Lecture notes: fitting a nanobody to a greasy patch ringed with charge

The target is the Activator of Hsp90 ATPase AHSA1-like N-terminal domain-containing protein from Mucoromycota, and the binder is a nanobody. The site poses a mixed chemical problem. Nonpolar and aromatic side chains form its middle, while acidic and basic residues stand close by. A binder must bury the greasy part without leaving the charges unanswered. All structures and changes in binding described here are a computer model's predictions; none was observed in an experiment.

Target sequence: MSNWKNPNNWVNKNCFTWAKKYFSEELEGLEAQKDGHEVSINKIEDLSGDCDLNMRKGKIITIYDMALKLGFQGTLADGTEVIGSITIPEVAHDSEIDDYVFNISITDDSSAKQAIKPLIRKQLQPLICEKLDKFAGVMVETHGSDVYIEQGKLNNPPADQATNASA
Starting nanobody, the first parent sequence: QVQLVESGGGLVQAGGSLRLSCAASGSFDTIVIAGWYRQAPGKQRELVAAITSKGSTNYADSVKGRFTISRDNAKNTVYLQMNSLKPGDTAVYYCNLLPSYGREYFLYWGQGTQVTVSS

Predicted starting complex, target first:
Amino acid sequence: MSNWKNPNNWVNKNCFTWAKKYFSEELEGLEAQKDGHEVSINKIEDLSGDCDLNMRKGKIITIYDMALKLGFQGTLADGTEVIGSITIPEVAHDSEIDDYVFNISITDDSSAKQAIKPLIRKQLQPLICEKLDKFAGVMVETHGSDVYIEQGKLNNPPADQATNASA
Amino acid sequence: QVQLVESGGGLVQAGGSLRLSCAASGSFDTIVIAGWYRQAPGKQRELVAAITSKGSTNYADSVKGRFTISRDNAKNTVYLQMNSLKPGDTAVYYCNLLPSYGREYFLYWGQGTQVTVSS
């Protein structure tokens, strides 16, 4: 078995519980308003999937692929209440800021409630995307030392292990 | 790209002190983690000390109380103050940094600096 496939030569930290807390702290309360319409994210309805931080081969690697469902509430300029959800089916380590897909679902949908969608798409989604784009960096800054130190405590690097930066 | 320049090694009598420096330059946002490793002849490289961007430190048991890792963020430089040196501290010392650059988190190694502690 090569050193790169031996579990004892690399360290993993499950970060899913932290990710749930992070998304709750950063996304709940995000809001947008325009033309008398307003909307806010009021809760994380669901987070599923995997979220890990890995130390091996001379680098720290974020490894995640999650599905995120957000609850929103809003009020249109005419006083109409709109409640629903925003589903982001893939939040993954290789997602770019423009790759996120947002599926908007409105509770008790009607033609009167549709004005909330442009507000979400044009004003709220960019705020969400900014937070998602920063997620990997925050995870490394928050948990990177744990895997770095743990790798150092388990064993010395093997004499033939590559630790070079890519060119 | 990140370049590391190590300095401060040499020959010292047991009980003496040395201060190692590792200056980082190049294209990066911040140093997320920095550490010093050492490798004695015939042994594997071992972690000696580490420091985070928030200033938290960690030390190998064999050097606790004698070595101090620190950083100067304005100079992008990491230091290892080595006091009460023992012959068993003789090794090549390597700095090792995790810079933040885009979405890449590669570790960079210095070329090493020899520390020799004579009895």

On the target, M55, I60, V140, Y148 and I149 supply the nonpolar surface, K59 and K153 are basic, and D133 and E141 are acidic. In the starting model, the binder's CDR1 residues V32 and I33 lay against the helix carrying V140 and Y148. Its CDR3 residues L98, Y105 and L107 covered I60, M55 and their neighbors, and R103 paired with acidic E96 and D133.

Variant 1. The mutation was L107M, in CDR3. Once it was made, the interaction with the target was predicted to be strengthened, so M107 entered the parent sequence. L107 had packed against target residues M55, G58 and Y148 and shared a backbone hydrogen bond with G58; M107 kept all of this. Methionine is also nonpolar, which suits M55, but the unchanged contacts do not themselves explain the gain. Small contacts appeared elsewhere, including one between the binder's L98 and Y148.

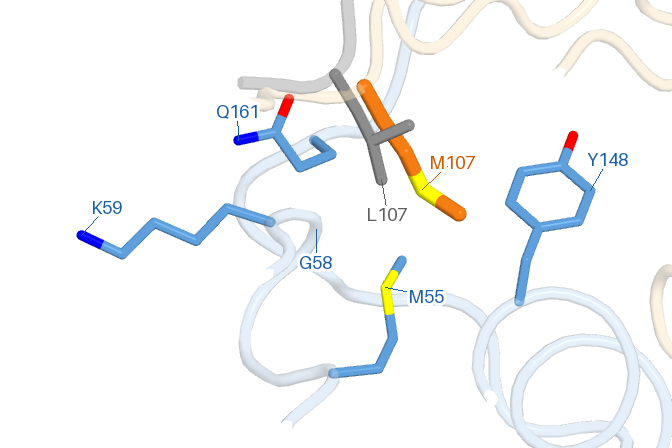
Close-up of L107M, with the old side chain in gray, the new one in orange and target residues M55, G58, K59, Y148 and Q161 in blue. Only one of the repeated predictions is pictured each time, with dashes for its possible hydrogen bonds; some don't hold up in repeat predictions, and the text doesn't count them.

Variant 2. Two CDR3 mutations were made together, L98V and Y105F. With them, the binder was predicted to hold the target just as firmly, and the parent sequence stood. V98 kept its packing on the target's Y148 but lost I60, which the larger L98 had reached. F105 kept the backbone hydrogen bond to I60 and the packing on I60 and V140. Both new side chains are nonpolar, which may be why the patch tolerated them.

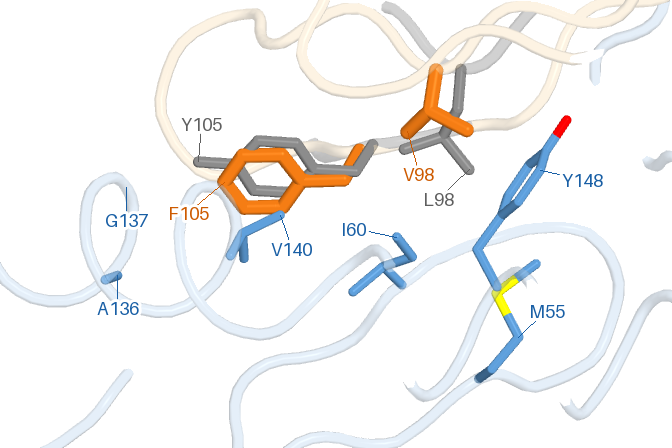
Close-up of L98V and Y105F, with target residues M55, I60, A136, G137, V140 and Y148.

Variant 3. S53R in CDR2 was paired with N96M in CDR3. If both were made, the binder was expected to bind the target worse, so neither was kept. S53 had hydrogen-bonded to the target's E141, and R53 replaced that with a salt bridge. N96 had hydrogen-bonded to and packed on Y148, whereas M96 found no lasting partner. Methionine cannot replace asparagine's polar side-chain contact, a likely part of the loss, but the binder also settled differently and the two effects cannot be separated.

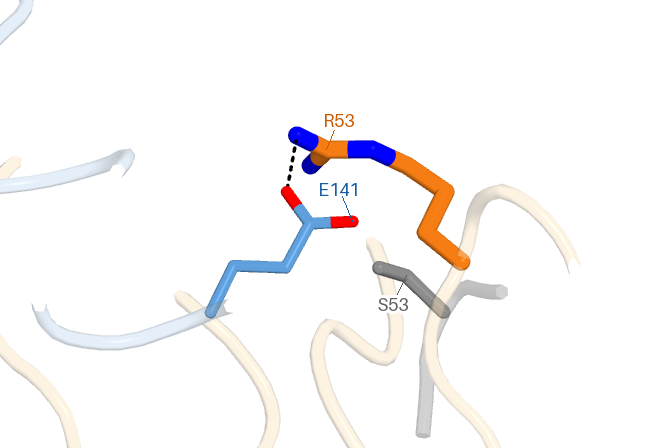
Close-up of S53R, with target residue E141.

Variant 4. The mutation was N58D, in CDR2. Following it, the target was predicted to be bound as well as by the parent sequence, which was left unchanged. N58 had packed on the target's I149; D58 did the same and added a salt bridge with K153. Opposite charges suit each other here, yet no gain was predicted, and the contacts do not show why.

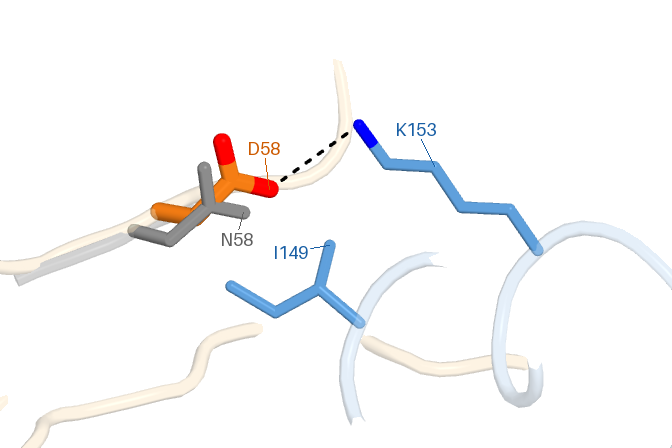
Close-up of N58D, with target residues I149 and K153.

Variant 5. Two CDR3 mutations came together, L98F and F106E. Once they were made, the interaction with the target was predicted to be undermined, and both were dropped. F98 spread over M55, G58, K59, I60 and Y148, where L98 had touched only I60 and Y148. E106 still packed on K59 and gained a salt bridge with it. Meanwhile the binder's M107 lost M55 and Y148, perhaps because the bulkier F98 crowded it out.

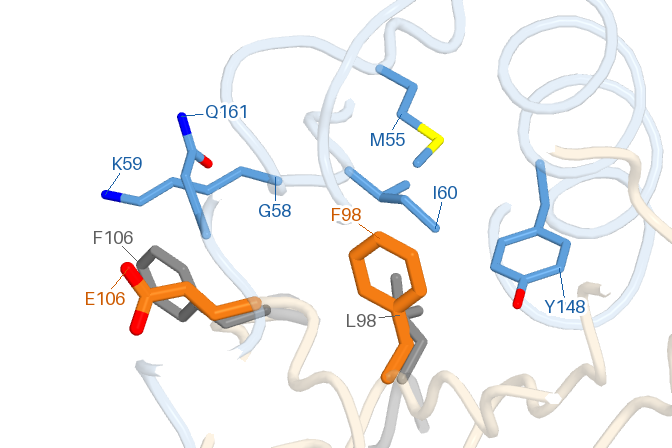
Close-up of L98F and F106E, with target residues M55, G58, K59, I60, Y148 and Q161.

Variant 6. V32Y in CDR1 was combined with Y105N in CDR3. With this pair, the binder was predicted to hold the target far less firmly, and the parent sequence stayed. Y32 packed on V140 and E141, where V32 had touched E141 alone. N105 kept the backbone hydrogen bond to I60 but lost Y105's packing on I60 and V140. A small polar side chain suits that nonpolar pair poorly, a plausible contributor, though the two mutations were not tested apart.

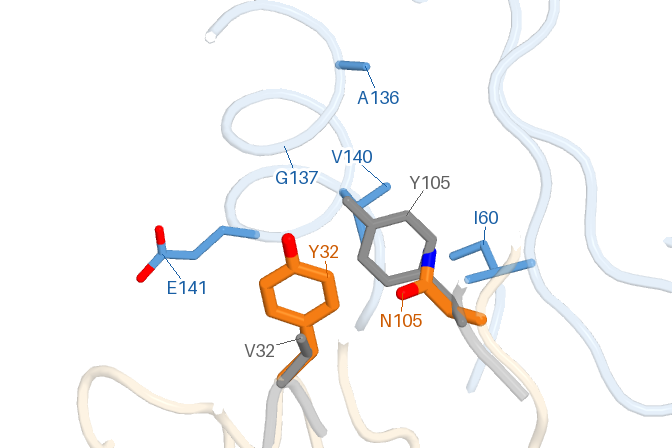
Close-up of V32Y and Y105N, with target residues I60, A136, G137, V140 and E141.

Variant 7. T30R in CDR1 was paired with Y105F in CDR3. If both were made, the binder was expected to bind the target worse, so neither was carried forward. T30 had no steady partner, while R30 formed a salt bridge with E141. F105 kept Y105's contacts with I60 and V140. The binder shifted, and its L98 lost Y148. The listed contacts do not settle which mutation was responsible; one new charge pair was evidently not enough to help.

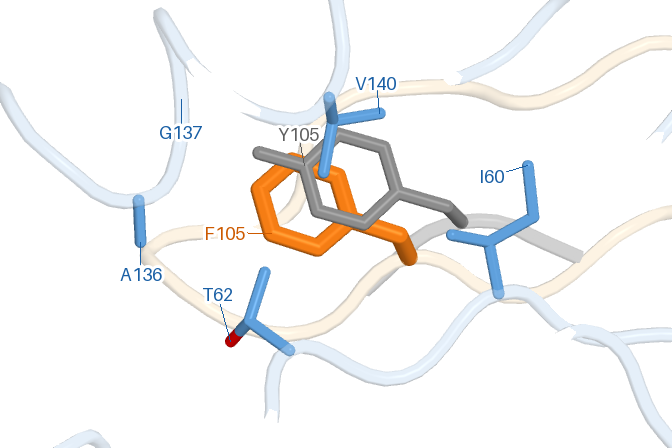
Close-up of Y105F, with target residues I60, T62, A136, G137 and V140.

Variant 8. I33V in CDR1 was joined by L98I in CDR3. Following these mutations, the target was predicted to be bound better than by the parent sequence, so V33 and I98 were both carried forward. V33 kept I33's packing on S145 and Y148 but gave up G144. I98 kept I60 and Y148 and added M55. Both positions stayed nonpolar while the shape changed, which may have let the binder settle more closely; its A50 and T52 gained contacts with I149 and S145.

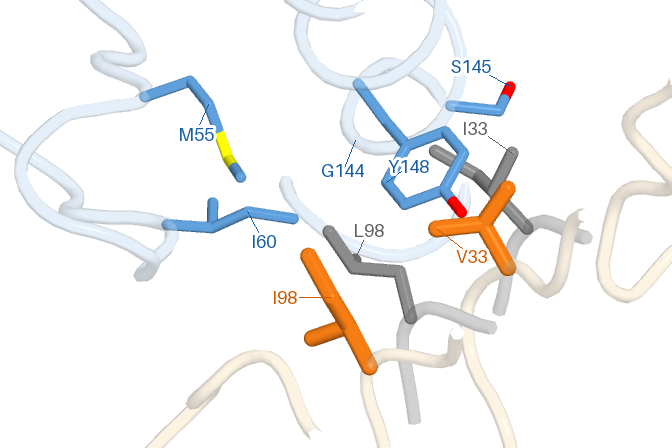
Close-up of I33V and L98I, with target residues M55, I60, G144, S145 and Y148.

Variant 9. V32L in CDR1 was made with S53N in CDR2. Once both were in place, the interaction with the target was predicted to be strengthened, and L32 and N53 joined the parent sequence. V32 had packed on V140; the larger L32 reached E141 too. S53 had hydrogen-bonded to E141, and N53 added a second hydrogen bond, from its side chain to E141's backbone. Greater nonpolar reach and a longer polar side chain both fit the gain, but the credit is shared.

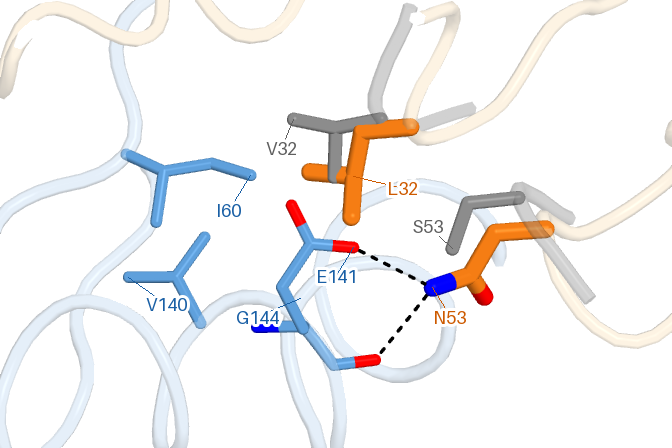
Close-up of V32L and S53N, with target residues I60, V140, E141 and G144.

Variant 10. N53S in CDR2 was paired with Y105F in CDR3. With them, the binder was predicted to hold the target far less firmly, and the parent sequence stood. S53 still hydrogen-bonded to E141, now partly through its own backbone. F105 kept its backbone hydrogen bond to I60 but packed on A136, G137 and V140, no longer on I60. The whole binder sat differently, so the loss cannot be pinned on either side chain.

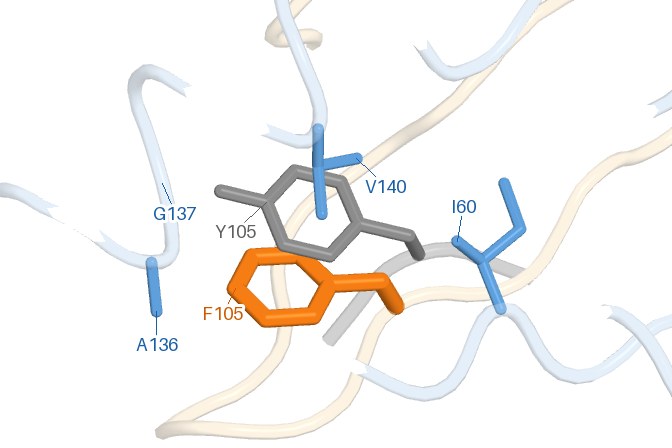
Close-up of Y105F, with target residues I60, A136, G137 and V140.

Variant 11. N53S was made again, this time with P99V in CDR3. If both were made, the binder was expected to bind the target equally well, and the parent sequence did not change. S53 made the same contacts with E141 as in the previous variant, and neither P99 nor V99 had a steady partner. The binder again sat differently. Serine at 53 therefore seems tolerable in this company, which casts suspicion on Y105F in the previous pair without proving it.

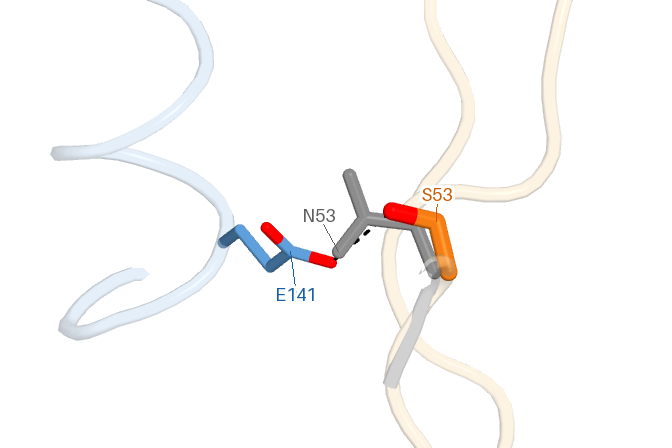
Close-up of N53S, with target residue E141 and the old binder laid onto the new pose.

Variant 12. K54S in CDR2 was combined with Y105F in CDR3. Following the two, the target was predicted to be bound far worse than by the parent sequence, and neither was kept. K54 had only grazed E141 and T142, whereas S54 hydrogen-bonded to E141 through both backbone and side chain. F105 again packed on A136, G137 and V140 instead of I60 and V140. The pose changed as well, so the pair alone does not apportion the blame.

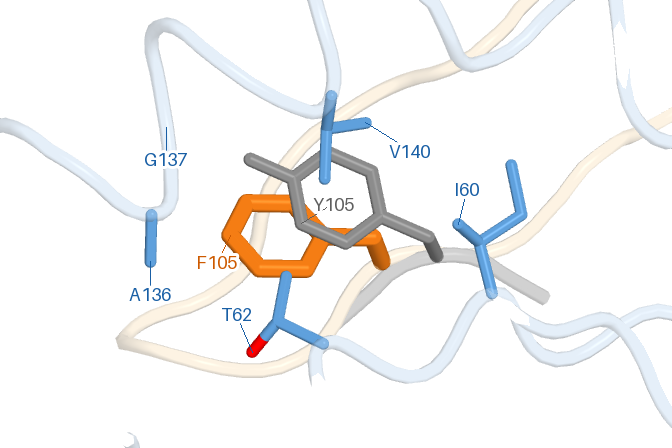
Close-up of Y105F, with target residues I60, T62, A136, G137 and V140.

Variant 13. K54S was now made alone. Once it was in place, the interaction with the target was predicted to be undermined, and K54 was retained. S54 made the same hydrogen bonds to E141, but in a different pose. Losing lysine's positive charge near acidic E141 may have mattered. The loss was smaller than with Y105F added, suggesting that Y105F carried a cost of its own.

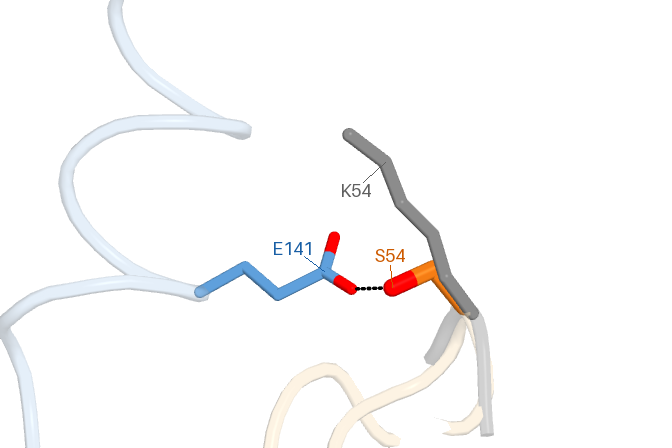
Close-up of K54S, with target residue E141 and the old binder laid onto the new pose.

Variant 14. The mutation was F106L, in CDR3. With it, the binder was predicted to hold the target just as firmly, and F106 stayed in the parent sequence. F106 had packed on K59; L106 made only marginal contact with G58 and K59. The binder's Y37 also lost a hydrogen bond to Y148, and M107 lost M55. An aromatic ring at 106 thus seems dispensable, perhaps because a nonpolar side chain remained.

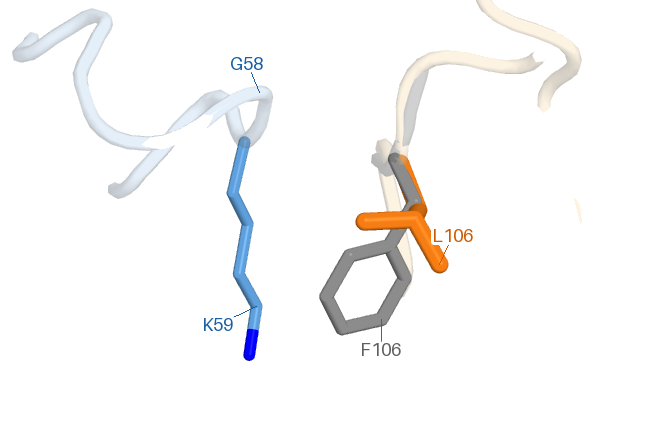
Close-up of F106L, with target residues G58 and K59.

Variant 15. The mutation was L32Y, in CDR1. If it was made, the binder was expected to bind the target worse, so L32 was kept. L32 had packed on V140 and E141. Y32 added G144 and S145, with side-chain hydrogen bonds to the backbones of V140, G144 and S145. Yet N53 lost its hydrogen bond to E141's backbone, Y59 lost K153 and I98 lost M55. The larger tyrosine may have disturbed these neighbors.

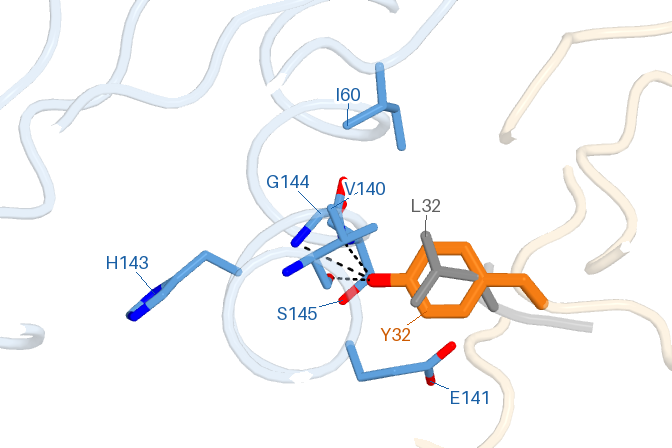
Close-up of L32Y, with target residues I60, V140, E141, H143, G144 and S145.

The best design overall was therefore the parent sequence left by variant 9, carrying V32L, I33V, S53N, L98I and L107M. It was predicted to bind far better than the starting nanobody.

Final sequence: QVQLVESGGGLVQAGGSLRLSCAASGSFDTILVAGWYRQAPGKQRELVAAITNKGSTNYADSVKGRFTISRDNAKNTVYLQMNSLKPGDTAVYYCNLIPSYGREYFMYWGQGTQVTVSS

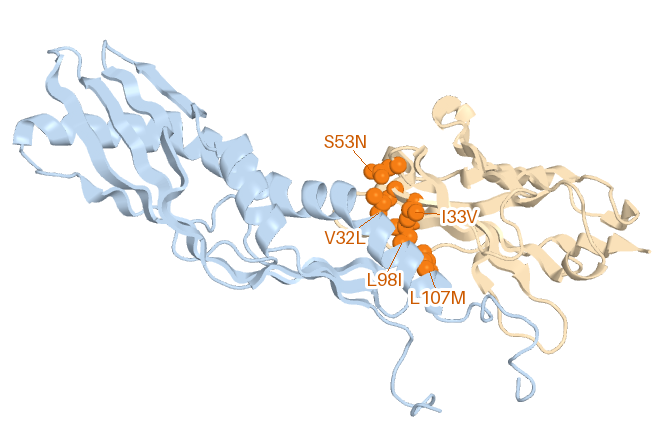
The whole final complex, with the target in pale blue, the binder in pale orange and the side chains that differ from the start as orange spheres.

What does this target want from a binder? The predictions favor nonpolar side chains of fitted size over the central patch: leucine at 32, valine at 33, isoleucine at 98 and methionine at 107. Only the last was tested alone as a gain. Tyrosine at 32 is best avoided, since it lost ground alone as well as in a pair. Phenylalanine at 98 is suspect, though it was tried only alongside F106E. At 105, tyrosine looks safest: phenylalanine was neutral once but otherwise appeared in losing pairs, and asparagine appeared in a heavy loss. Around E141, the predictions favor asparagine at 53, with serine perhaps tolerable, and lysine at 54. N96, which hydrogen-bonds to Y148, is worth keeping, although its replacement was never isolated. Positions 58 and 106 look more forgiving: aspartate and leucine, respectively, changed little. R103, paired with D133, was never varied, so its importance remains an inference from charge. The broader lesson is that a new hydrogen bond or salt bridge did not reliably bring a predicted gain, especially when the binder had to shift to make it.